# Tuning a minibinder against a Rubinisphaera protein

A threonine on one of the target's strands anchors this site, in the hydrogen bonds of three binder residues. The target is a carboxypeptidase regulatory-like domain-containing protein from Rubinisphaera, possibly just one domain of it, and the binder is 66 residues long. All structures and binding effects here are computed, not measured.

Target: MRWAAILLLSLFLLPGCGSDAAKPGNLVPASGTINLDGAPLNDGIIALVPQGGGPAITANIKAGNFTLDYSRSASGMPPGTYQVSIRSTVGAATMDAEGNPVEPESRVAERFGDPAQSGLLVTIPEGGTDALILDVSSE

Starting binder: GKRIEFYLPFNYAFEIYDKKLYIQYDNHEPIEVKDVEELKRIKKKFDVLSEEDYEFLIKWLEKHQQ

Here is the predicted structure of the unmutated complex.
């Protein structure tokens, strides 16, 4: 019961915690680009939360690019519509004088870190895509 | 303020809470990471943690390890 008292991550609020995620029968390629204020977002984490339910999928953003894998052993995504969140920070966390962690400054406006508040939706078509385009802002 | 989360690919996460470090998988309860050697094994096994976050977590564990 530990995690009910500890974590307020949007990715952990999904039903079905504590059991293996169902593996869908139809995964299609999904990749794309992401810009911050009109230029490639150099690094960060993109998260896709399916509107129809199911586990979130996360991937690194590198040099404005991302490629989505359902799991370490399964490439691609189920077709469908996903709410998106983006997290990207300037540098690493630090410690204050008391040894508590201090979060680094975010490159993106705080709303983008919550898939319900980001205003970002993507649709993965039945045939897959390599041309997803996402735009975020620092404000 | 005394809690920080590190989001990682494949729906992995680390969390510092109440002076302890935890790793979480999508389908598992959080597991405490008790020392630097355990963190090194995790970094090697999963390779999901950035070098920046890894260096911070090493330092954090060294400061809080008994």
């Amino acid at each position: 019961m530990r995690w009910a008292a500890i974590l307020l991550l949007s990715l952990f609020l999904l039903p079905g915690c504590g059991s293996d995620a169902a593996k869908p029968g139809n995964l299609v390629p999904a990749s794309g680009t992401i810009n911050l204020d009109g230029a490639p977002l150099n690094d960060g984490i993109i998260a896709l939360v399916p509107q129809g339910g199911g586990p979130a999928i996360t991937a690194n953003i590198k040099a404005g690019n991302f490629t989505l894998d359902y799991s370490r052993s399964a490439s691609g995504m189920p077709p469908g519509t996903y709410q998106v969140s983006i997290r990207s920070t300037v540098g690493a966390a630090t410690m204050d004088a008391e040894g508590n962690p201090v979060e680094p400054e975010s490159r993106v406006a705080e709303r983008f870190g919550d898939p319900a508040q980001s205003g970002l939706l993507v649709t993965i078509p039945e045939g897959g895509t390599d041309a997803l385009i996402l735009d975020v802002s620092s404000e | 303020g005394k809690r920080i989360e590190f989001y990682l690919p494949f729906n992995y996460a680390f969390e510092i809470y109440d002076k302890k470090l935890y790793i979480q998988y999508d389908n598992h309860e959080p597991i405490e990471v008790k020392d630097v050697e355990e963190l090194k094994r995790i970094k090697k096994k999963f390779d999901v943690l950035s070098e920046e976050d890894y260096e911070f977590l090493i330092k954090w564990l060294e400061k809080h390890q008994q």

The binder's Leu8, Phe10 and Asn11 hydrogen-bond to that threonine, Thr58, while its second helix lies against the target from Ala93 to Pro101. A script picks the mutations, and each design is compared with the working design, the best so far.

## 1. What do mutations at 26 and 52 do?

With tyrosine in place of Asp26 and aspartate in place of Glu52, predicted binding is weaker. Loop position 26, previously without steady contact, now packs on the target's Gly54 and Pro55 and hydrogen-bonds to the Gly54 backbone. Position 52, in the second helix, stays marginal. But the binder shifts: its Asn11 gains contacts, while Leu8 and Phe10 each lose a hydrogen bond to target Thr58 and Pro9 leaves target Asn60. The trade seems unfavorable.

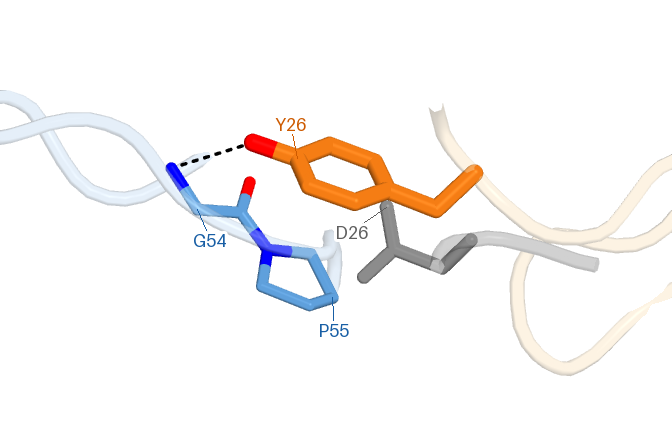
Tyrosine in place of Asp26 by target Gly54 and Pro55, with the old side chain gray, the new orange and the target blue. In every panel, a dashed line is a polar contact in that particular model; the text follows the consensus of the predictions, so the two can differ.

## 2. How do larger side chains fare at 11 and 52?

Tyrosine in place of Asn11 and arginine in place of Glu52 make predicted binding far weaker, with no reliable pose. Asn11 hydrogen-bonds to target Thr58, and a bulky ring may crowd that loop, though the charge reversal could also matter.

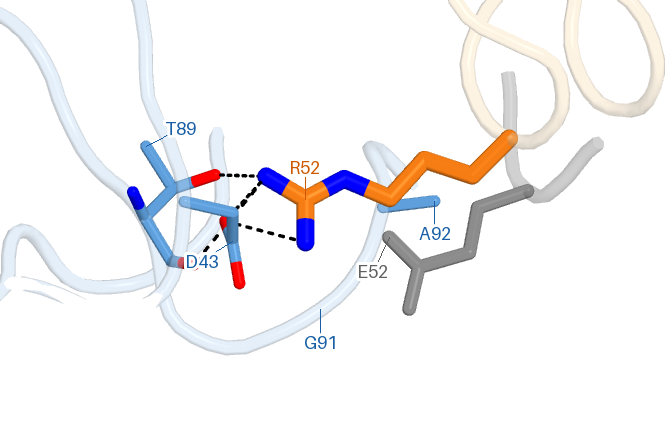
Arginine in place of Glu52, with target Asp43, Thr89, Gly91 and Ala92.

## 3. What about strand positions 9 and 15?

Serine in place of Pro9, with valine in place of Glu15, gives much weaker predicted binding and an uncertain placement. Glu15 has no steady contact, but Pro9 packs on target Ile45 and Asn60. Serine plausibly sacrifices both packing and rigidity.

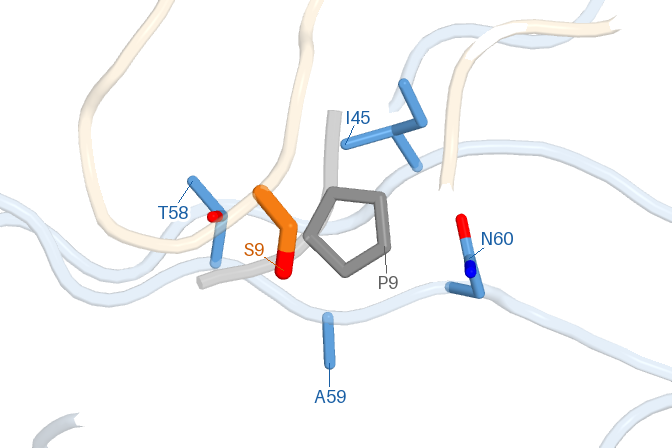
Serine in place of Pro9, with target Ile45, Thr58, Ala59 and Asn60.

## 4. What follows from changing 24 and 56?

Given glutamate in place of Gln24 and isoleucine in place of Phe56, predicted binding is far weaker, and the model cannot settle on a complex. Gln24 only grazes the target, whereas Phe56 covers target Ala93, Thr94, Met95 and Pro101. Isoleucine may be too small to span that patch.

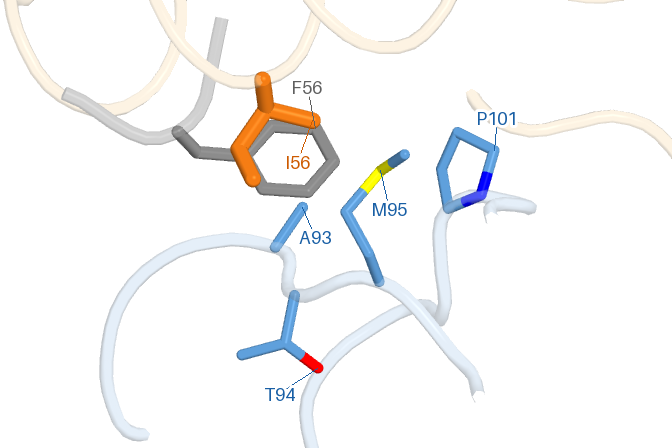
Isoleucine in place of Phe56, with target Ala93, Thr94, Met95 and Pro101.

## 5. What if two glutamates change?

Aspartate in place of Glu15 and isoleucine in place of Glu52 leave predicted binding much weaker, without a dependable pose. Glu15 makes no steady contact and Glu52 just brushes target Gly91 and Ala92, so contacts do not explain this.

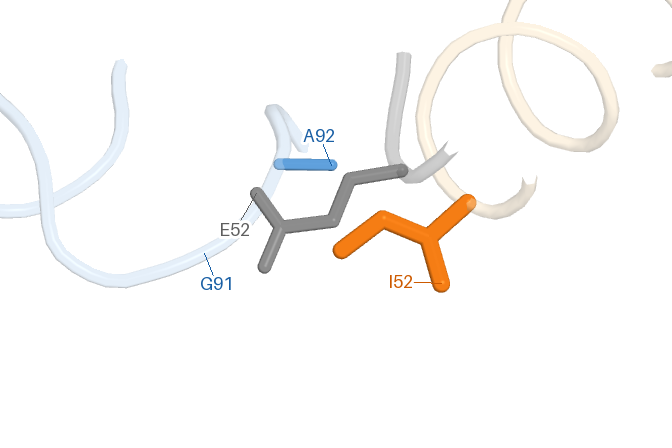
Isoleucine in place of Glu52, with target Gly91 and Ala92.

## 6. How does the binder respond at 5 and 16?

With lysine in place of Glu5 and methionine in place of Ile16, predicted binding is far weaker. Strand position 16 still packs on target Pro101, and position 5 has no steady partner either way. The pose moves, for no clear reason.

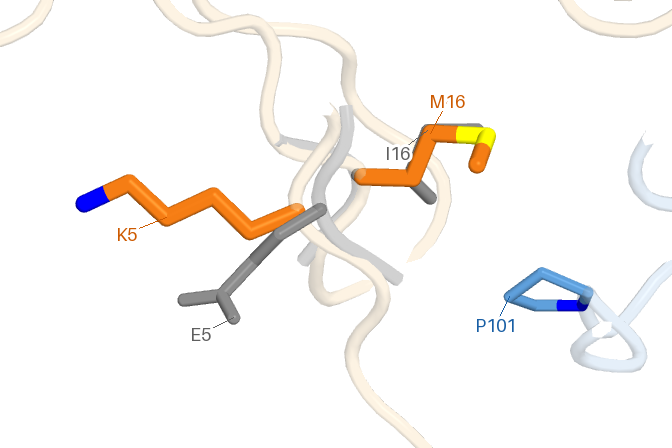
Methionine in place of Ile16 and lysine in place of Glu5, with target Pro101.

## 7. What if two tyrosines change?

Glutamate in place of Tyr7 and glutamine in place of Tyr54 yield much weaker predicted binding and no trustworthy pose. Tyr7 packs on target Arg87, and a charge may suit the nearby Ile45 poorly. Tyr54 has no steady target contact but could support the binder's fold.

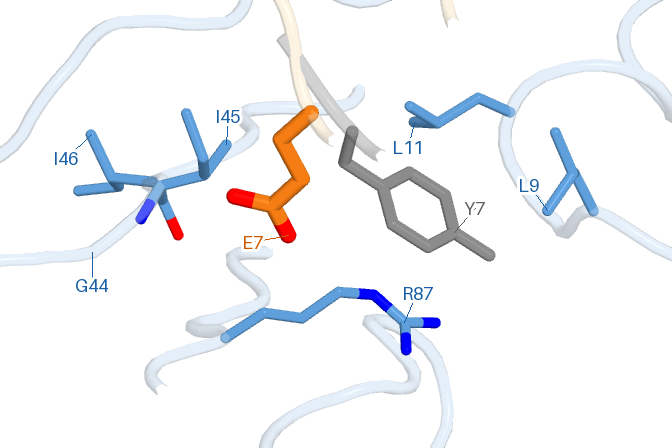
Glutamate in place of Tyr7, with target Ile45, Ile46 and Arg87.

## 8. What do rings do at 13 and 52?

Proline in place of Ala13 and tyrosine in place of Glu52 make predicted binding far weaker, leaving the docking unresolved. Neither original residue has much target contact. Proline lacks a backbone NH and may disrupt the binder's second strand.

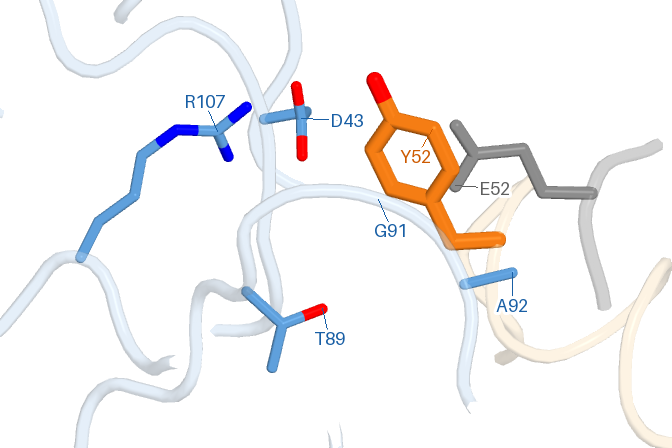
Tyrosine in place of Glu52, with target Asp43, Gly91, Ala92 and Arg107.

## 9. How do charge changes in the helices play out?

For aspartate in place of Lys45 and asparagine in place of Glu52, predicted binding is weaker. Asp45 gains a backbone hydrogen bond with target Arg72, but the binder's Phe46 loses its own, and position 52 remains peripheral. This apparent swap does not explain the decline.

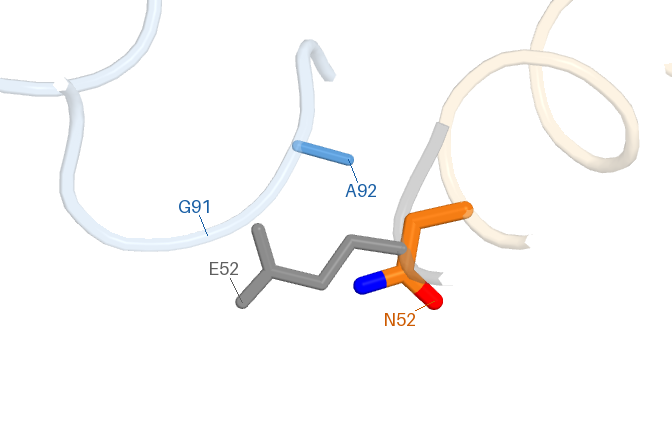
Asparagine in place of Glu52, with target Gly91 and Ala92.

## 10. What happens when 7 and 9 change together?

With histidine in place of Tyr7 and isoleucine in place of Pro9, predicted binding is far weaker and the pose doubtful. The originals pack on target Arg87, Ile45 and Asn60. Isoleucine, like serine, lacks proline's backbone constraint, which may matter more here than being nonpolar.

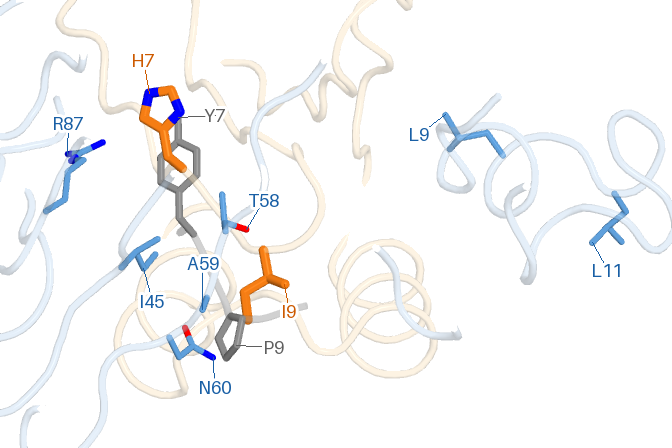
Histidine in place of Tyr7 and isoleucine in place of Pro9, with target Ile45, Asn60 and Arg87.

## 11. What about different rings at 7 and 10?

Proline in place of Tyr7 and tyrosine in place of Phe10 make predicted binding stronger. Position 7 now packs on target Ile45 instead of Arg87. Tyr10 keeps the hydrogen bonds to target Thr58 and the packing on Asp69, Ser71 and Arg72. Proline may stiffen the strand, and a hydroxyl may suit those polar neighbors, but neither is tested alone. Both mutations enter the working design.

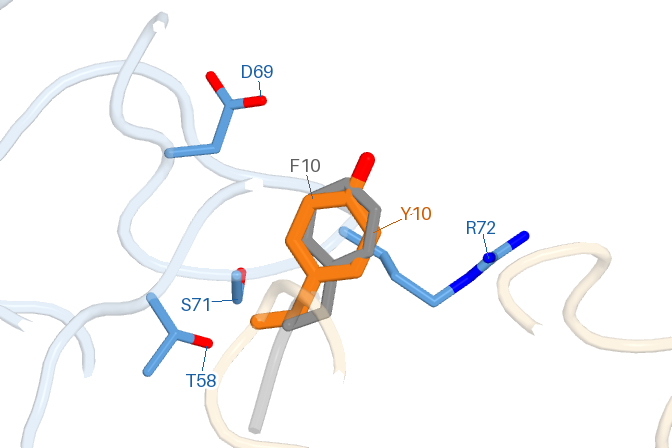
Tyrosine in place of Phe10, with target Thr58, Asp69, Ser71 and Arg72.

## 12. How do smaller residues fare at 11 and 12?

With glycine in place of Asn11 and leucine in place of Tyr12, predicted binding is weaker. Gly11 retains the bond to target Thr58 but drops Asn11's packing on Ala56, and Leu12 gives up Tyr12's packing on target Arg72. The binder's Phe46 and Trp60 also lose hydrogen bonds, suggesting a wider loosening.

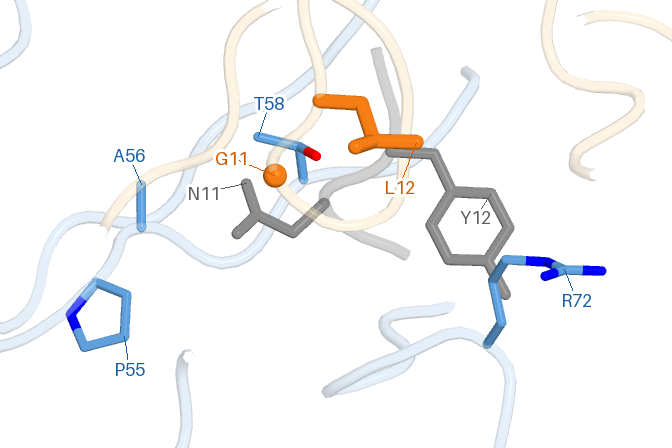
Glycine in place of Asn11 and leucine in place of Tyr12, with target Ala56, Thr58 and Arg72.

## 13. What do polar substitutions do at 10 and 24?

Serine in place of Tyr10 and asparagine in place of Gln24 give far weaker predicted binding, with no convincing pose. Gln24 hardly meets the target, so the likelier cause is losing the ring that lies on target Asp69, Ser71 and Arg72.

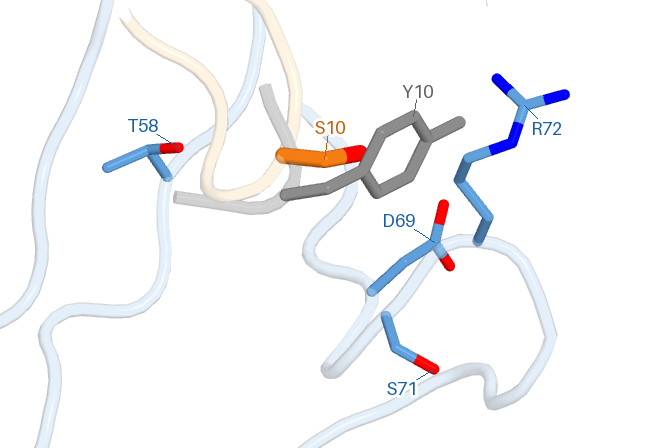
Serine in place of Tyr10, with target Thr58, Asp69, Ser71 and Arg72.

## 14. What about large aromatics at 11 and 64?

Under tyrosine in place of Asn11 and tryptophan in place of His64, predicted binding is much weaker and the placement unreliable. Asn11 sits against target Ala56 and Thr58, and His64 hydrogen-bonds to the backbone of target Gly99. Either spot may be too tight.

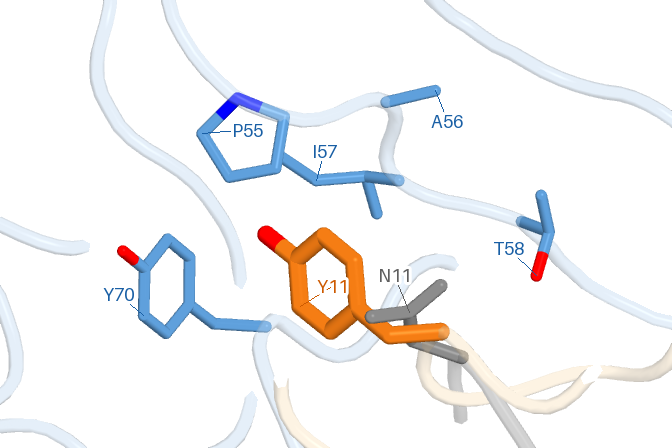
Tyrosine in place of Asn11, with target Pro55, Ala56 and Thr58.

## 15. What comes of changing 10 and 60?

Threonine in place of Tyr10 and methionine in place of Trp60 leave predicted binding far weaker, with no settled pose. Threonine probably cannot cover Tyr10's patch. Trp60 packs on target Met95 and hydrogen-bonds to the Gly99 backbone, which methionine's side chain cannot do.

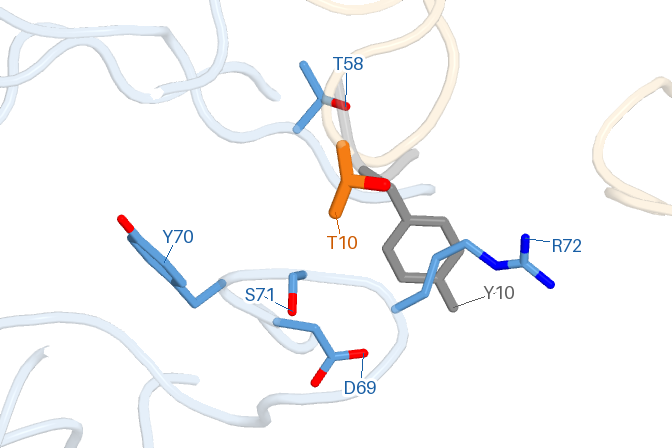
Threonine in place of Tyr10, with target Thr58, Asp69, Ser71 and Arg72.

## 16. What is the effect at 30 and 46?

With glutamate in place of Pro30 and leucine in place of Phe46, predicted binding is about unchanged. Loop position 30 has no steady contact in either design. Leu46, in the first helix, still packs on target Arg72 but loses the backbone hydrogen bond, which seems dispensable. Neither mutation is kept.

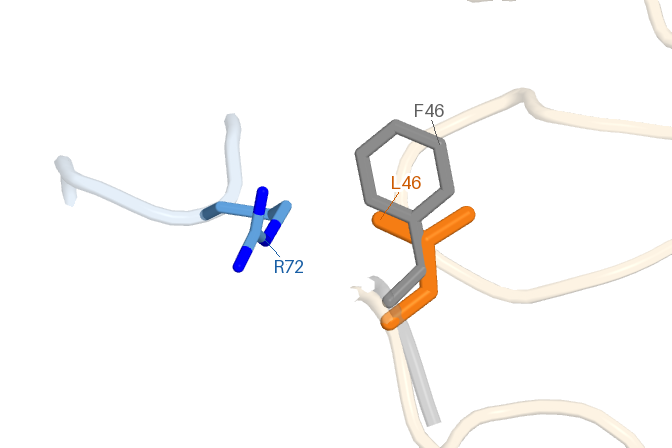
Leucine in place of Phe46, with target Arg72.

## 17. What if two isoleucines change?

Leucine in place of Ile4 and phenylalanine in place of Ile23 make predicted binding stronger. Strand position 4 still packs on target Pro101 and Glu103, and position 23 has no steady contact before or after. The pose shifts, perhaps through repacking within the binder, but contacts do not explain the gain. Both mutations are kept.

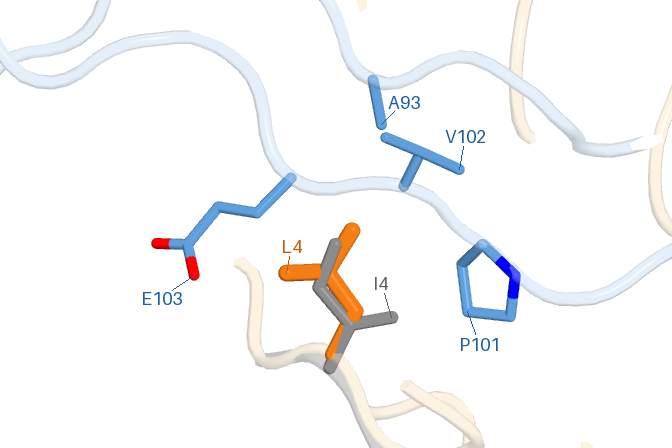
Leucine in place of Ile4, with target Ala93, Pro101, Val102 and Glu103.

## What does this target want?

Design 17 is the best overall, carrying Leu4, Pro7, Tyr10 and Phe23. Its predicted binding is far stronger than the starting binder's, and its interface is confidently modelled.

Final binder: GKRLEFPLPYNYAFEIYDKKLYFQYDNHEPIEVKDVEELKRIKKKFDVLSEEDYEFLIKWLEKHQQ

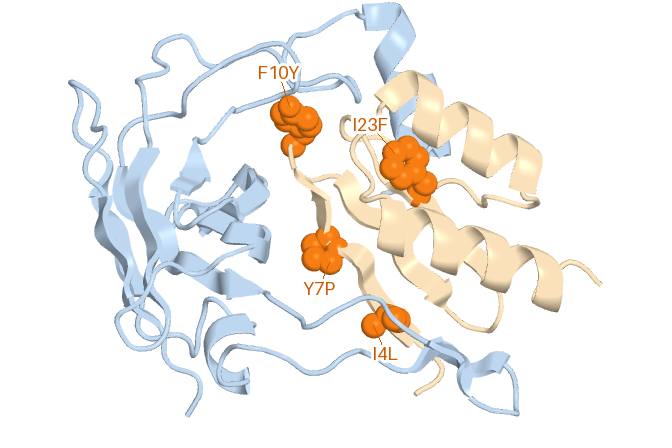
The final complex, with the target pale blue, the binder pale orange and mutated side chains as orange spheres.

The predictions favor hydrogen bonds from binder positions 8, 10 and 11 to target Thr58, supported by prolines at 7 and 9 against target Ile45 and Asn60. They favor aromatic rings at 10 and 12 by target Arg72, a compact asparagine at 11, and Glu5, which forms a salt bridge with target Arg87 in the final model.

Along the target's Ala93 to Glu103 stretch, they favor the binder's aliphatic Leu4 and Ile16 and broad Phe56, with Trp60 and His64 bonding to the target's Gly99 backbone.

They disfavor small side chains at 10, tyrosine at 11, replacing Pro9, and new contacts gained at the expense of Thr58. Every design replacing the binder's Glu52 also has weaker predicted binding, despite its slight contact. Since all mutations come in pairs, these single-position preferences remain inferences.